# Substitutions in an antibody Fv against an oxygenase ferredoxin

The binder covers a patch of loops, with some strand and helix residues, on the non-heme iron oxygenase ferredoxin subunit of an Actinomycetota bacterium. This surface mixes aspartates, glutamates and arginines with hydrophobic valine, leucine and tryptophan side chains.

Target sequence: MTLQDVYRLGDLVDGQAVRVVVGAQPIALVLTDGELFAVDDRCSHADVSLSEGEVEGCLIECWLHGSQFDLRTGQPTCLPANAPVATFSVAVSGEGPDARILIDV

Starting Fv: VH: EVQLLESGPGLVKPSQTLSLTCTVSGGSISDSSYAWSWIRQHPGKGLEWIGYILRLRKLKYNPSLKSRVAMSVDTSKNQFSLTLSSVTAADTAVYYCARLNYDLIAFDIWGQGTLVTVSS VL: DIQMTQSPSSLSASVGDRVTIACRASQSIFSNLNWYQQKPGKAPKLLIYAASKLQSGVPSRFSGSGSGTDFTLTISSVRPEDFATYFCQQNWEILTTFGQGTKVDIK

Modelled complex:
């Protein structure tokens, strides 16, 4: 198991998505309703950054076409997207705002 | 054949509001394959993106202009518009309207451009 | 902000020459790179999208290559009508940005 340290927990705001990069893999890291999710930052319908989209509950919306994806599964929930985005396991190391967010890519 | 044409005053005084309209002909501004944008080109400089109108209602602006810019769409006239408030000489540029093709993620049609000069 | 830097700023070429223009992004934009041609007094015209895909109606002497941060536009055999300024553009982020342009003059 090779977890990668990508972000400080205290720097991430609930309802926020940020882009992190592990090797060549861009990842949308999302905190929403107290839960952390990591999905491929490339929208499956249009090759643009998904982390610049709006987060609502466990859904993230592509800024270009408005396609929505379930952060838990990566599955699209509305057109025009019809293919999933990859999801990645997320862990937290430490406590408080200085805890580190780790992703298994 | 889809064509875009900018219209509006070519001379604006400092501190006033610059106002431009883009008329779309040969196609519908409501076509879901496209978004609409304003881009400007300063004298002797490159191109600067001003904003997008995505899916007729989602407005995205260049952060450097966000406090002064507004864009809108009028589907009944097949037009979209730009206002830029509190202009200075730094806002002198050729202003283009452009169509973003969602499939290409590129500006596949541009207007002819209109020079707006800000001068006292 | 993703800065796009083109090189050279200008060049001169004879008809029939191979011309290459470079575009570098300040961070990876994958293949989200477009090329435009602008003739004096005219609006830009799309040439290449997605780094390497030729827009409909664009002559096959134009080609694009690269991914990540380094991209190239190539004109395999320059013609008189290719005298223009060329711009690259990244569309990875909402804040889309353009290179400063490369002017190609015919000798």
């Amino acid at each position: 198991m090779t977890l990668q340290d990508v972000y400080r927990l205290g720097d991430l705001v609930d309802g926020q998505a940020v882009r992190v990069v592990v090797g060549a893999q861009p990842i949308a890291l999302v905190l929403t309703d107290g839960e952390l999710f990591a999905v491929d930052d490339r929208c499956s319908h249009a090759d643009v950054s998904l982390s610049e989209g709006e987060v609502e509950g466990c859904l993230i919306e592509c800024w270009l076409h408005g396609s929505q994806f379930d952060l838990r599964t990566g599955q699209p929930t509305c057109l025009p997207a019809n293919a999933p985005v990859a999801t990645f396991s997320v862990a937290v190391s430490g406590e408080g705002p200085d805890a580190r967010i780790l992703i298994d890519v | 054949e889809v064509q875009l044409l900018e219209s509006g005053p070519g001379l604006v005084k400092p501190s006033q509001t610059l106002s431009l309209t883009c008329t779309v002909s040969g196609g519908s501004i409501s076509d879901s394959s496209y978004a609409w944008s304003w881009i400007r080109q300063h004298p002797g400089k490159g191109l600067e993106w001003i904003g997008y109108i995505l899916r007729l209602r989602k407005l995205k602006y260049n952060p450097s202009l966000k406090s002064r810019v507004a864009m809108s769409v009028d589907t009944s006239k097949n037009q979209f518009s730009l206002t830029l408030s509190s202009v200075t000489a730094a806002d002198t540029a050729v202003y283009y309207c452009a169509r973003l093709n969602y499939d290409l993620i590129a500006f596949d049609i541009w207007g002819q451009g209109t020079l707006v000069t800000v001068s006292s | 902000d993703i800065q796009m830097t083109q090189s050279p700023s200008s060049l001169s070429a004879s008809v029939g020459d191979r011309v290459t223009i470079a575009c570098r992004a300040s961070q990876s934009i994958f293949s989200n790179l477009n090329w435009y041609q602008q003739k004096p007094g005219k609006a830009p015209k799309l040439l290449i999208y997605a780094a390497s895909k030729l827009q409909s109606g664009v002559p096959s002497r134009f080609s694009g290559s690269g991914s990540g941060t380094d991209f190239t536009l190539t004109i395999s055999s320059v013609r008189p009508e290719d005298f223009a300024t060329y711009f690259c553009q990244q569309n990875w982020e909402i804040l889309t940005t353009f290179g400063q342009g490369t002017k190609v003059d015919i000798k």

All structures and effects on binding here are computed estimates, plausible but not measured. Binder residues are marked heavy or light, and numbering is sequential along each chain. Each variant is built on and compared with the template, meaning the best design so far.

## Heavy p.Arg55His and p.Ile105Met, light p.Asn32Tyr

Heavy Arg55, in CDR-H2, forms a salt bridge with target Glu61, hydrogen-bonds to the target backbone at Trp63 and Leu64, and rests against target His65. Heavy Ile105, in CDR-H3, covers target Ala46, Val48 and Leu64. Light Asn32, in CDR-L1, hydrogen-bonds to the backbone of target Asp47.

If we introduce these substitutions, we see far looser predicted binding. No reliable binding mode emerges, so the loss cannot be traced to particular contacts.

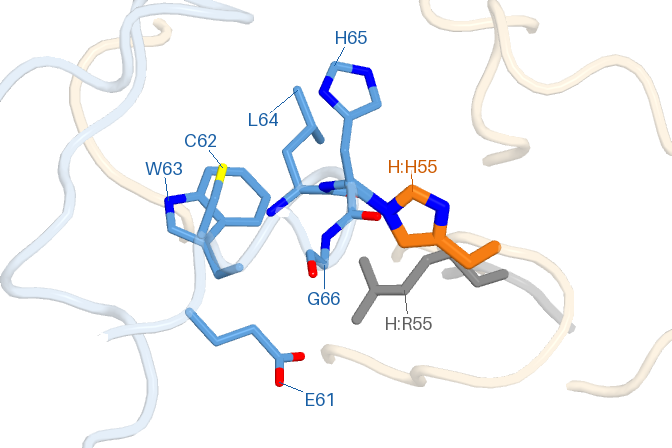
Heavy p.Arg55His beside target Glu61 to Gly66, with the old side chain gray, the new one orange and target residues blue. Here and below, any dashes link polar atoms that lie close in one sampled model; the text goes by what most predictions agree on, which may be fewer bonds.

## Heavy p.Arg55His, light p.Phe30Leu and p.Asn32Lys

Heavy Arg55 and light Asn32, both bonded to the target backbone, change alongside light Phe30, which lies against target Pro26 and Arg42 from CDR-L1.

If you make these changes, predicted binding goes down. Heavy His55 keeps target Leu64 and His65 but loses the salt bridge and the bond to target Trp63. Light Leu30 retains only target Arg42, light Lys32 touches target Asp47 without a hydrogen bond, and light Ile94 loses its backbone bond to target Glu52. The thinner polar network probably contributes.

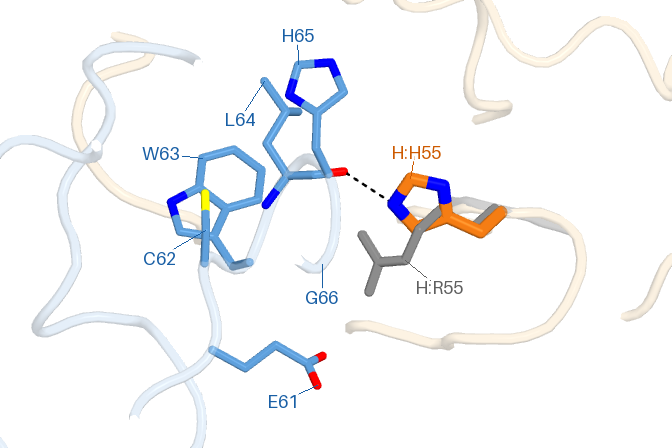
Heavy p.Arg55His with target Glu61, Trp63, Leu64 and His65.

## Heavy p.Leu54Tyr and p.Ile105Val, light p.Asn91Asp

Heavy Leu54, in CDR-H2, touches target Trp63. Heavy Ile105 covers the hydrophobic patch around target Val48, a residue that light Asn91 in CDR-L3 only grazes.

The computed outcome, compared with the template, is a large loss, and the Fv has no dependable placement. A new carboxylate near an acidic surface could be unfavorable, but the three effects cannot be separated.

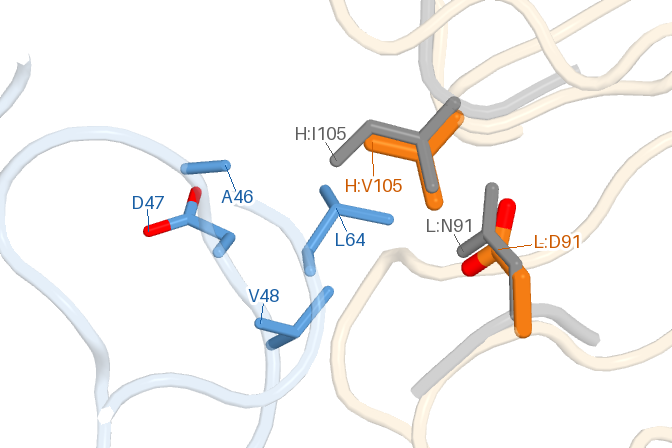
Heavy p.Ile105Val and light p.Asn91Asp with target Ala46, Asp47, Val48 and Leu64.

## Heavy p.Tyr102Leu

Heavy Tyr102, in CDR-H3, lies against target Leu64 and His65. If we introduce leucine, we see steady predicted binding. Leucine keeps both contacts, and its backbone gains a hydrogen bond to target His65, suggesting that the aromatic ring is dispensable. The template keeps tyrosine.

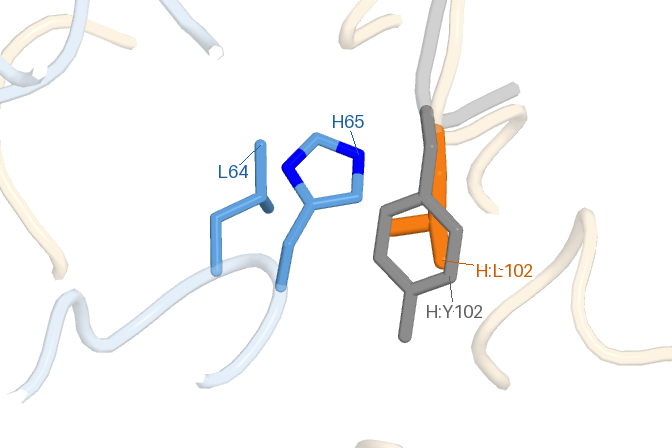
Heavy p.Tyr102Leu with target Leu64 and His65.

## Heavy p.Arg55Asn, light p.Phe30Lys and p.Ile94Thr

Heavy Arg55 pairs with target Glu61, and light Phe30 touches target Pro26 and Arg42. Light Ile94, in CDR-L3, contacts target Glu52 and Trp63.

If you make all three substitutions, modelled binding drops steeply, with no trustworthy pose. Possible causes include removing a salt bridge and placing lysine beside target Arg42.

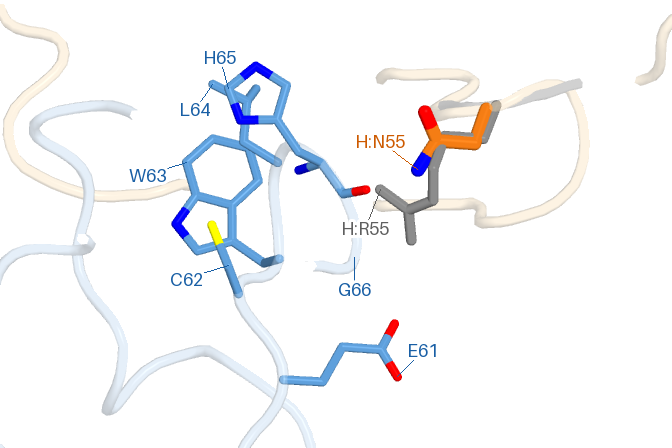
Heavy p.Arg55Asn with target Glu61 to Gly66.

## Light p.Phe30Trp, p.Glu93Gln and p.Ile94Met

Light Glu93, in CDR-L3, forms a salt bridge with target Arg19 but sits near the like-charged target Glu52. Light Phe30 and Ile94 supply packing at target Pro26 and Trp63, respectively.

Against the template, the predicted outcome is a large loss. The complex is too uncertain to show which replacement is responsible.

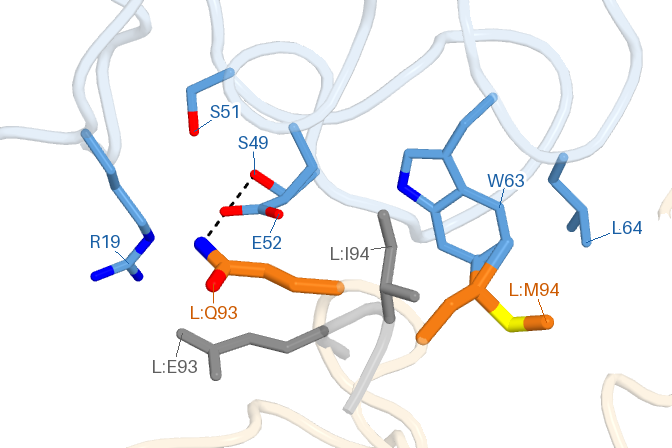
Light p.Glu93Gln and p.Ile94Met with target Arg19, Glu52 and Trp63.

## Heavy p.Arg55Leu and p.Ile105Met, light p.Ile94Leu

This variant replaces the arginine paired with target Glu61 and the isoleucines lying against target Val48 and Trp63.

If we introduce these changes, we see much looser predicted binding, and no clear pose. Leucine cannot reproduce arginine's polar bonds, although reshaping either isoleucine may also matter.

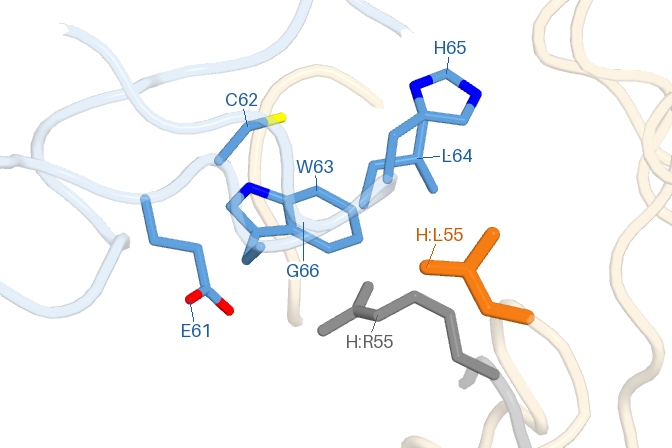
Heavy p.Arg55Leu with target Glu61 to Gly66.

## Light p.Asn91Leu

Light Asn91 makes only glancing contact with target Val48. If you make it leucine, predicted binding goes up, and this variant becomes the template.

Light Leu91 packs against target Trp63. Elsewhere, heavy Arg55 gains contact with target Gly66, while light Trp92 and Glu93 stop packing against target Arg19. The gain likely comes from exchanging an underused polar amide for a hydrophobic side chain that reaches the indole ring.

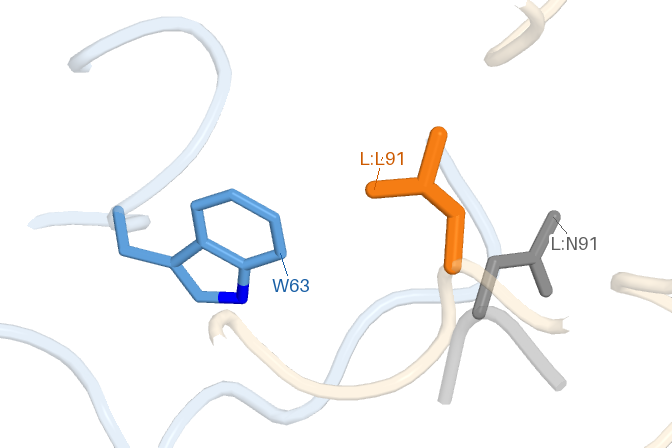
Light p.Asn91Leu with target Trp63.

## Light p.Glu93Thr

Light Glu93 still pairs with target Arg19 and lies close to target Glu52. With the new template as the comparison, the predicted outcome for threonine is a wash.

Threonine keeps the contact with target Glu52. Losing an attraction and a repulsion together may roughly cancel. The template is unchanged.

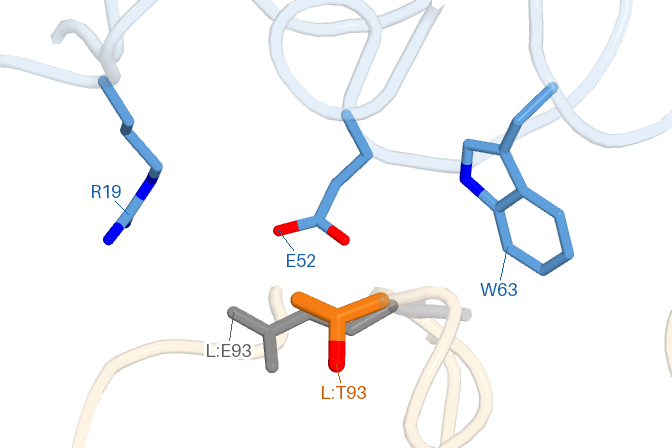
Light p.Glu93Thr with target Arg19, Glu52 and Trp63.

## Heavy p.Tyr102Leu, light p.Phe30Ile and p.Glu93Thr

In this template, heavy Tyr102 touches target Leu64, light Phe30 touches target Pro26 and Arg42, and light Glu93 faces target Arg19 and Glu52.

If we introduce the substitutions together, we see tighter predicted binding, and all three enter the template. Heavy Leu102 reaches target His65 as well as Leu64, light Ile30 preserves its predecessor's contacts, and light Thr93 meets target Glu52 without charge repulsion.

Two of these changes were neutral alone, one of them on an older template, and light p.Phe30Ile has no separate test. Small benefits may add up, but none can claim the gain.

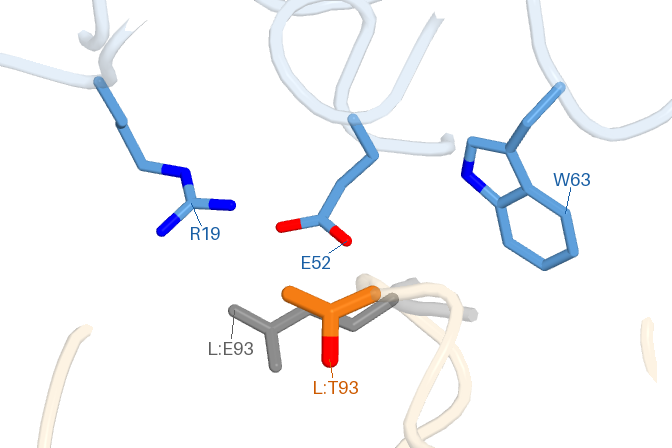
Light p.Glu93Thr beside target Arg19, Glu52 and Trp63.

## Light p.Gln27Asp, p.Leu91Phe and p.Trp92Glu

Light Gln27, in CDR-L1, hydrogen-bonds to target Arg19, and light Leu91 touches target Trp63. Light Trp92, in CDR-L3, spans target Asp41, Arg42, Asp47, Val48 and Ser49, bonding backbone to backbone with the serine.

If you make these substitutions, expected binding falls sharply and the pose becomes unreliable. Trading a broad indole for a carboxylate near target aspartates is a plausible cause, though it is not isolated.

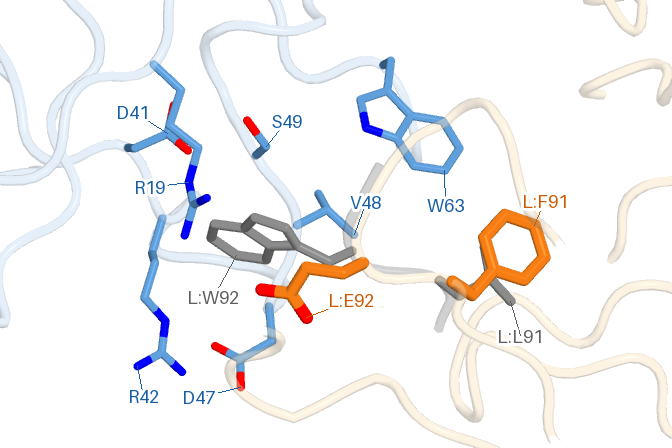
Light p.Trp92Glu and p.Leu91Phe with target Asp41, Arg42, Asp47 to Ser49 and Trp63.

## Heavy p.Asp103Glu

Heavy Asp103, in CDR-H3, has no consistent contact with the target. The computed outcome for glutamate is a wash, and the template stays. The longer side chain also finds no lasting partner, which probably explains the indifference.

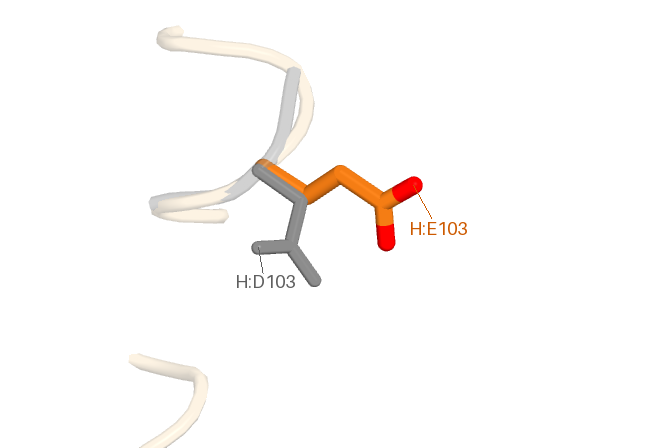
Heavy p.Asp103Glu, with no target residue near enough to be drawn.

## Heavy p.Ser32Gly, p.Ala35Gly and p.Lys60Tyr

Heavy Ser32 and Ala35, in CDR-H1, lack stable target contacts. Heavy Lys60, in CDR-H2, forms a salt bridge with target Glu54.

If we introduce these changes, predicted binding holds steady, and none is kept. The glycines remain unengaged, heavy Tyr60 meets target Trp63, and heavy Leu54 gains target Leu64. New packing may offset the lost salt bridge.

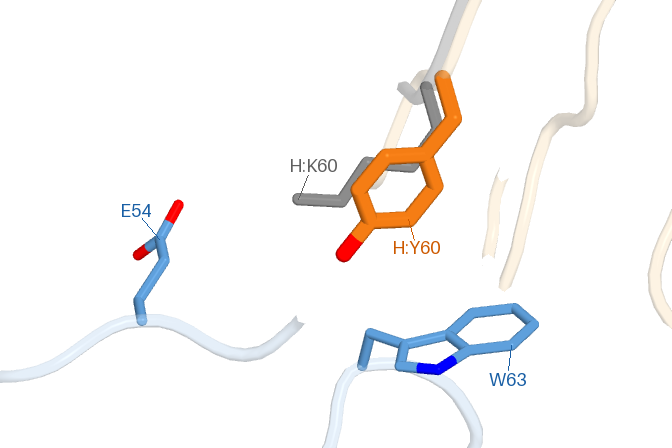
Heavy p.Lys60Tyr with target Glu54 and Trp63.

## Heavy p.Ile105His

Heavy Ile105 sits against target Ala46, Val48 and Leu64. If you make it histidine, predicted binding goes far down.

Histidine retains target Ala46 and Leu64 but loses Val48. A flat, polar ring seems to fit this hydrophobic patch poorly. Here the loss belongs to a single substitution.

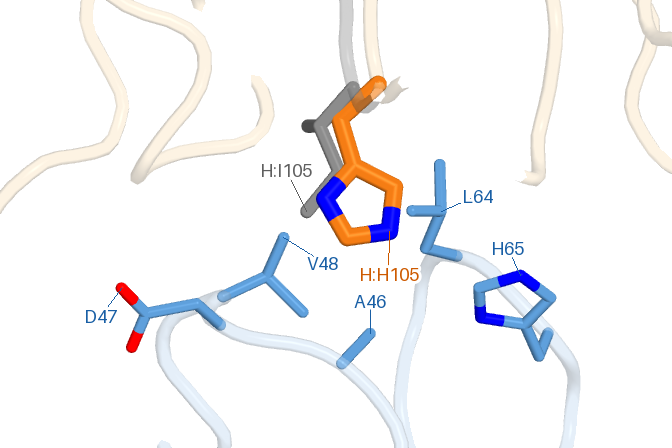
Heavy p.Ile105His with target Ala46, Val48 and Leu64.

## Heavy p.Arg57Asp, p.Lys60Tyr and p.Asn101Asp

Heavy Arg57 in CDR-H2 and heavy Asn101 in CDR-H3 make no persistent target contacts, while heavy Lys60 pairs with target Glu54.

The predicted outcome against the template is a wash, so nothing carries forward. Neither aspartate engages the target, and heavy Tyr60 again trades the salt bridge for target Trp63. Heavy Leu54 gains target Leu64, light Trp92 gains target Pro26, and heavy Arg55 loses target His65. These exchanges appear to balance.

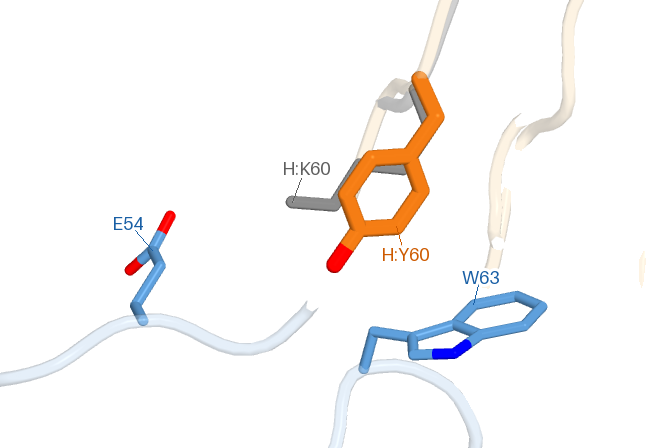
Heavy p.Lys60Tyr beside target Glu54 and Trp63.

## Heavy p.Leu102Pro, light p.Gln27Arg and p.Leu91Phe

Heavy Leu102 touches target Leu64 and His65, light Gln27 bonds to target Arg19, and light Leu91 meets target Trp63.

If we introduce this set, we see far looser modelled binding. Heavy Pro102 and light Phe91 keep the same partners, but light Arg27 puts positive charge beside target Arg19. Heavy Tyr52 loses target Trp63, while heavy Lys58 gains a salt bridge to target Glu61. Repulsion, a constrained loop or crowding around the tryptophan could each contribute.

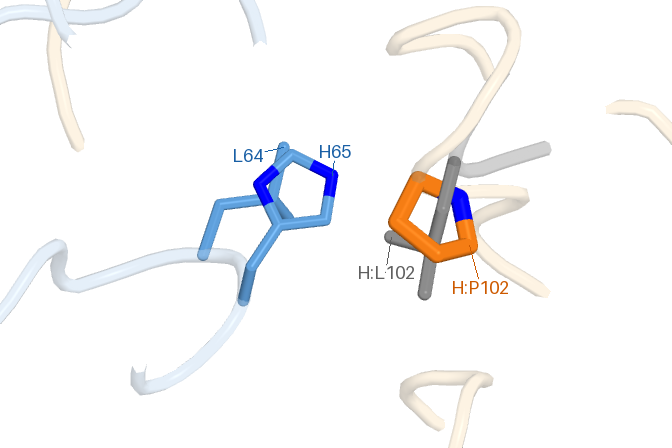
Heavy p.Leu102Pro with target Leu64 and His65.

## Heavy p.Leu54Val

Heavy Leu54 rests on target Trp63. If you shorten it to valine, predicted binding goes down. Valine only brushes target Trp63 and Leu64, so it probably lacks the necessary reach. A new contact between light Trp92 and target Pro26 does not appear to compensate.

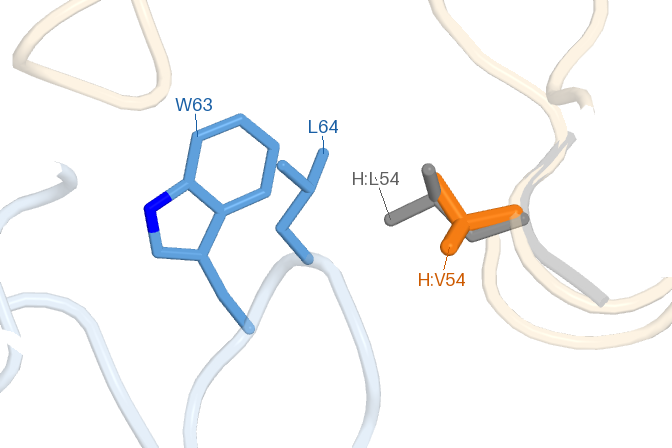
Heavy p.Leu54Val with target Trp63 and Leu64.

## Light p.Ile30Met

Light Ile30 contacts target Pro26 and Arg42. The computed outcome for methionine is a wash, and the template keeps isoleucine. Methionine retains only target Pro26, which light Trp92 now also touches. The position seems to accept some variation in hydrophobic shape.

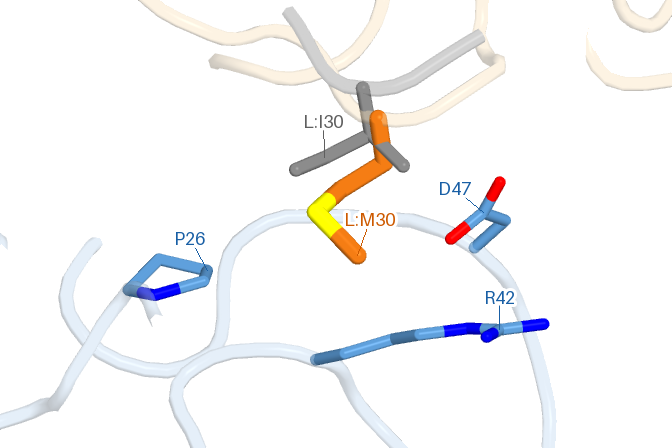
Light p.Ile30Met with target Pro26, Arg42 and Asp47.

## The resulting design

The best design carries heavy p.Tyr102Leu with light p.Phe30Ile, p.Asn91Leu and p.Glu93Thr. Its predicted binding is far better than that of the starting Fv, with moderate confidence in the modelled interface.

Final Fv: VH: EVQLLESGPGLVKPSQTLSLTCTVSGGSISDSSYAWSWIRQHPGKGLEWIGYILRLRKLKYNPSLKSRVAMSVDTSKNQFSLTLSSVTAADTAVYYCARLNLDLIAFDIWGQGTLVTVSS VL: DIQMTQSPSSLSASVGDRVTIACRASQSIISNLNWYQQKPGKAPKLLIYAASKLQSGVPSRFSGSGSGTDFTLTISSVRPEDFATYFCQQLWTILTTFGQGTKVDIK

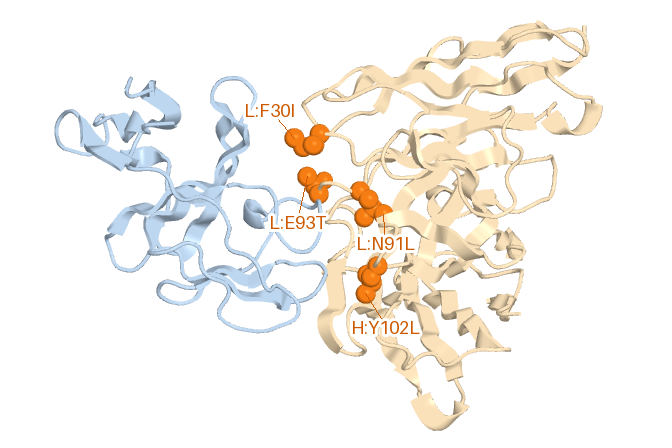
The whole final complex, with the target pale blue, the binder pale orange and side chains that differ from the start as orange spheres.

## What this target wants from a binder

The predictions favor well-fitted aliphatic side chains around target Trp63, Leu64 and Val48. Single substitutions give the clearest evidence, supporting leucine at light 91, leucine at heavy 54 and isoleucine at heavy 105. Heavy Tyr52 and light Ile94 complete the packing around the tryptophan.

They also favor keeping heavy Arg55 against target Glu61 and the nearby backbone, light Trp92 across the target loop residues from Asp41 to Ser49, and light Asn32 bonded to target Asp47. That support comes only from combined substitutions. Heavy Leu102, light Ile30 and an uncharged light Thr93 are likewise favored as a set.

There is predicted latitude for methionine at light 30, glutamate at heavy 103 and, in the combinations tried, tyrosine at heavy 60. The predictions argue against histidine at heavy 105 and a shorter side chain at heavy 54. More tentatively, they disfavor phenylalanine at light 91, acidic residues at light 91 or 92, and positive charges at light 27 or 30, next to the target's arginines.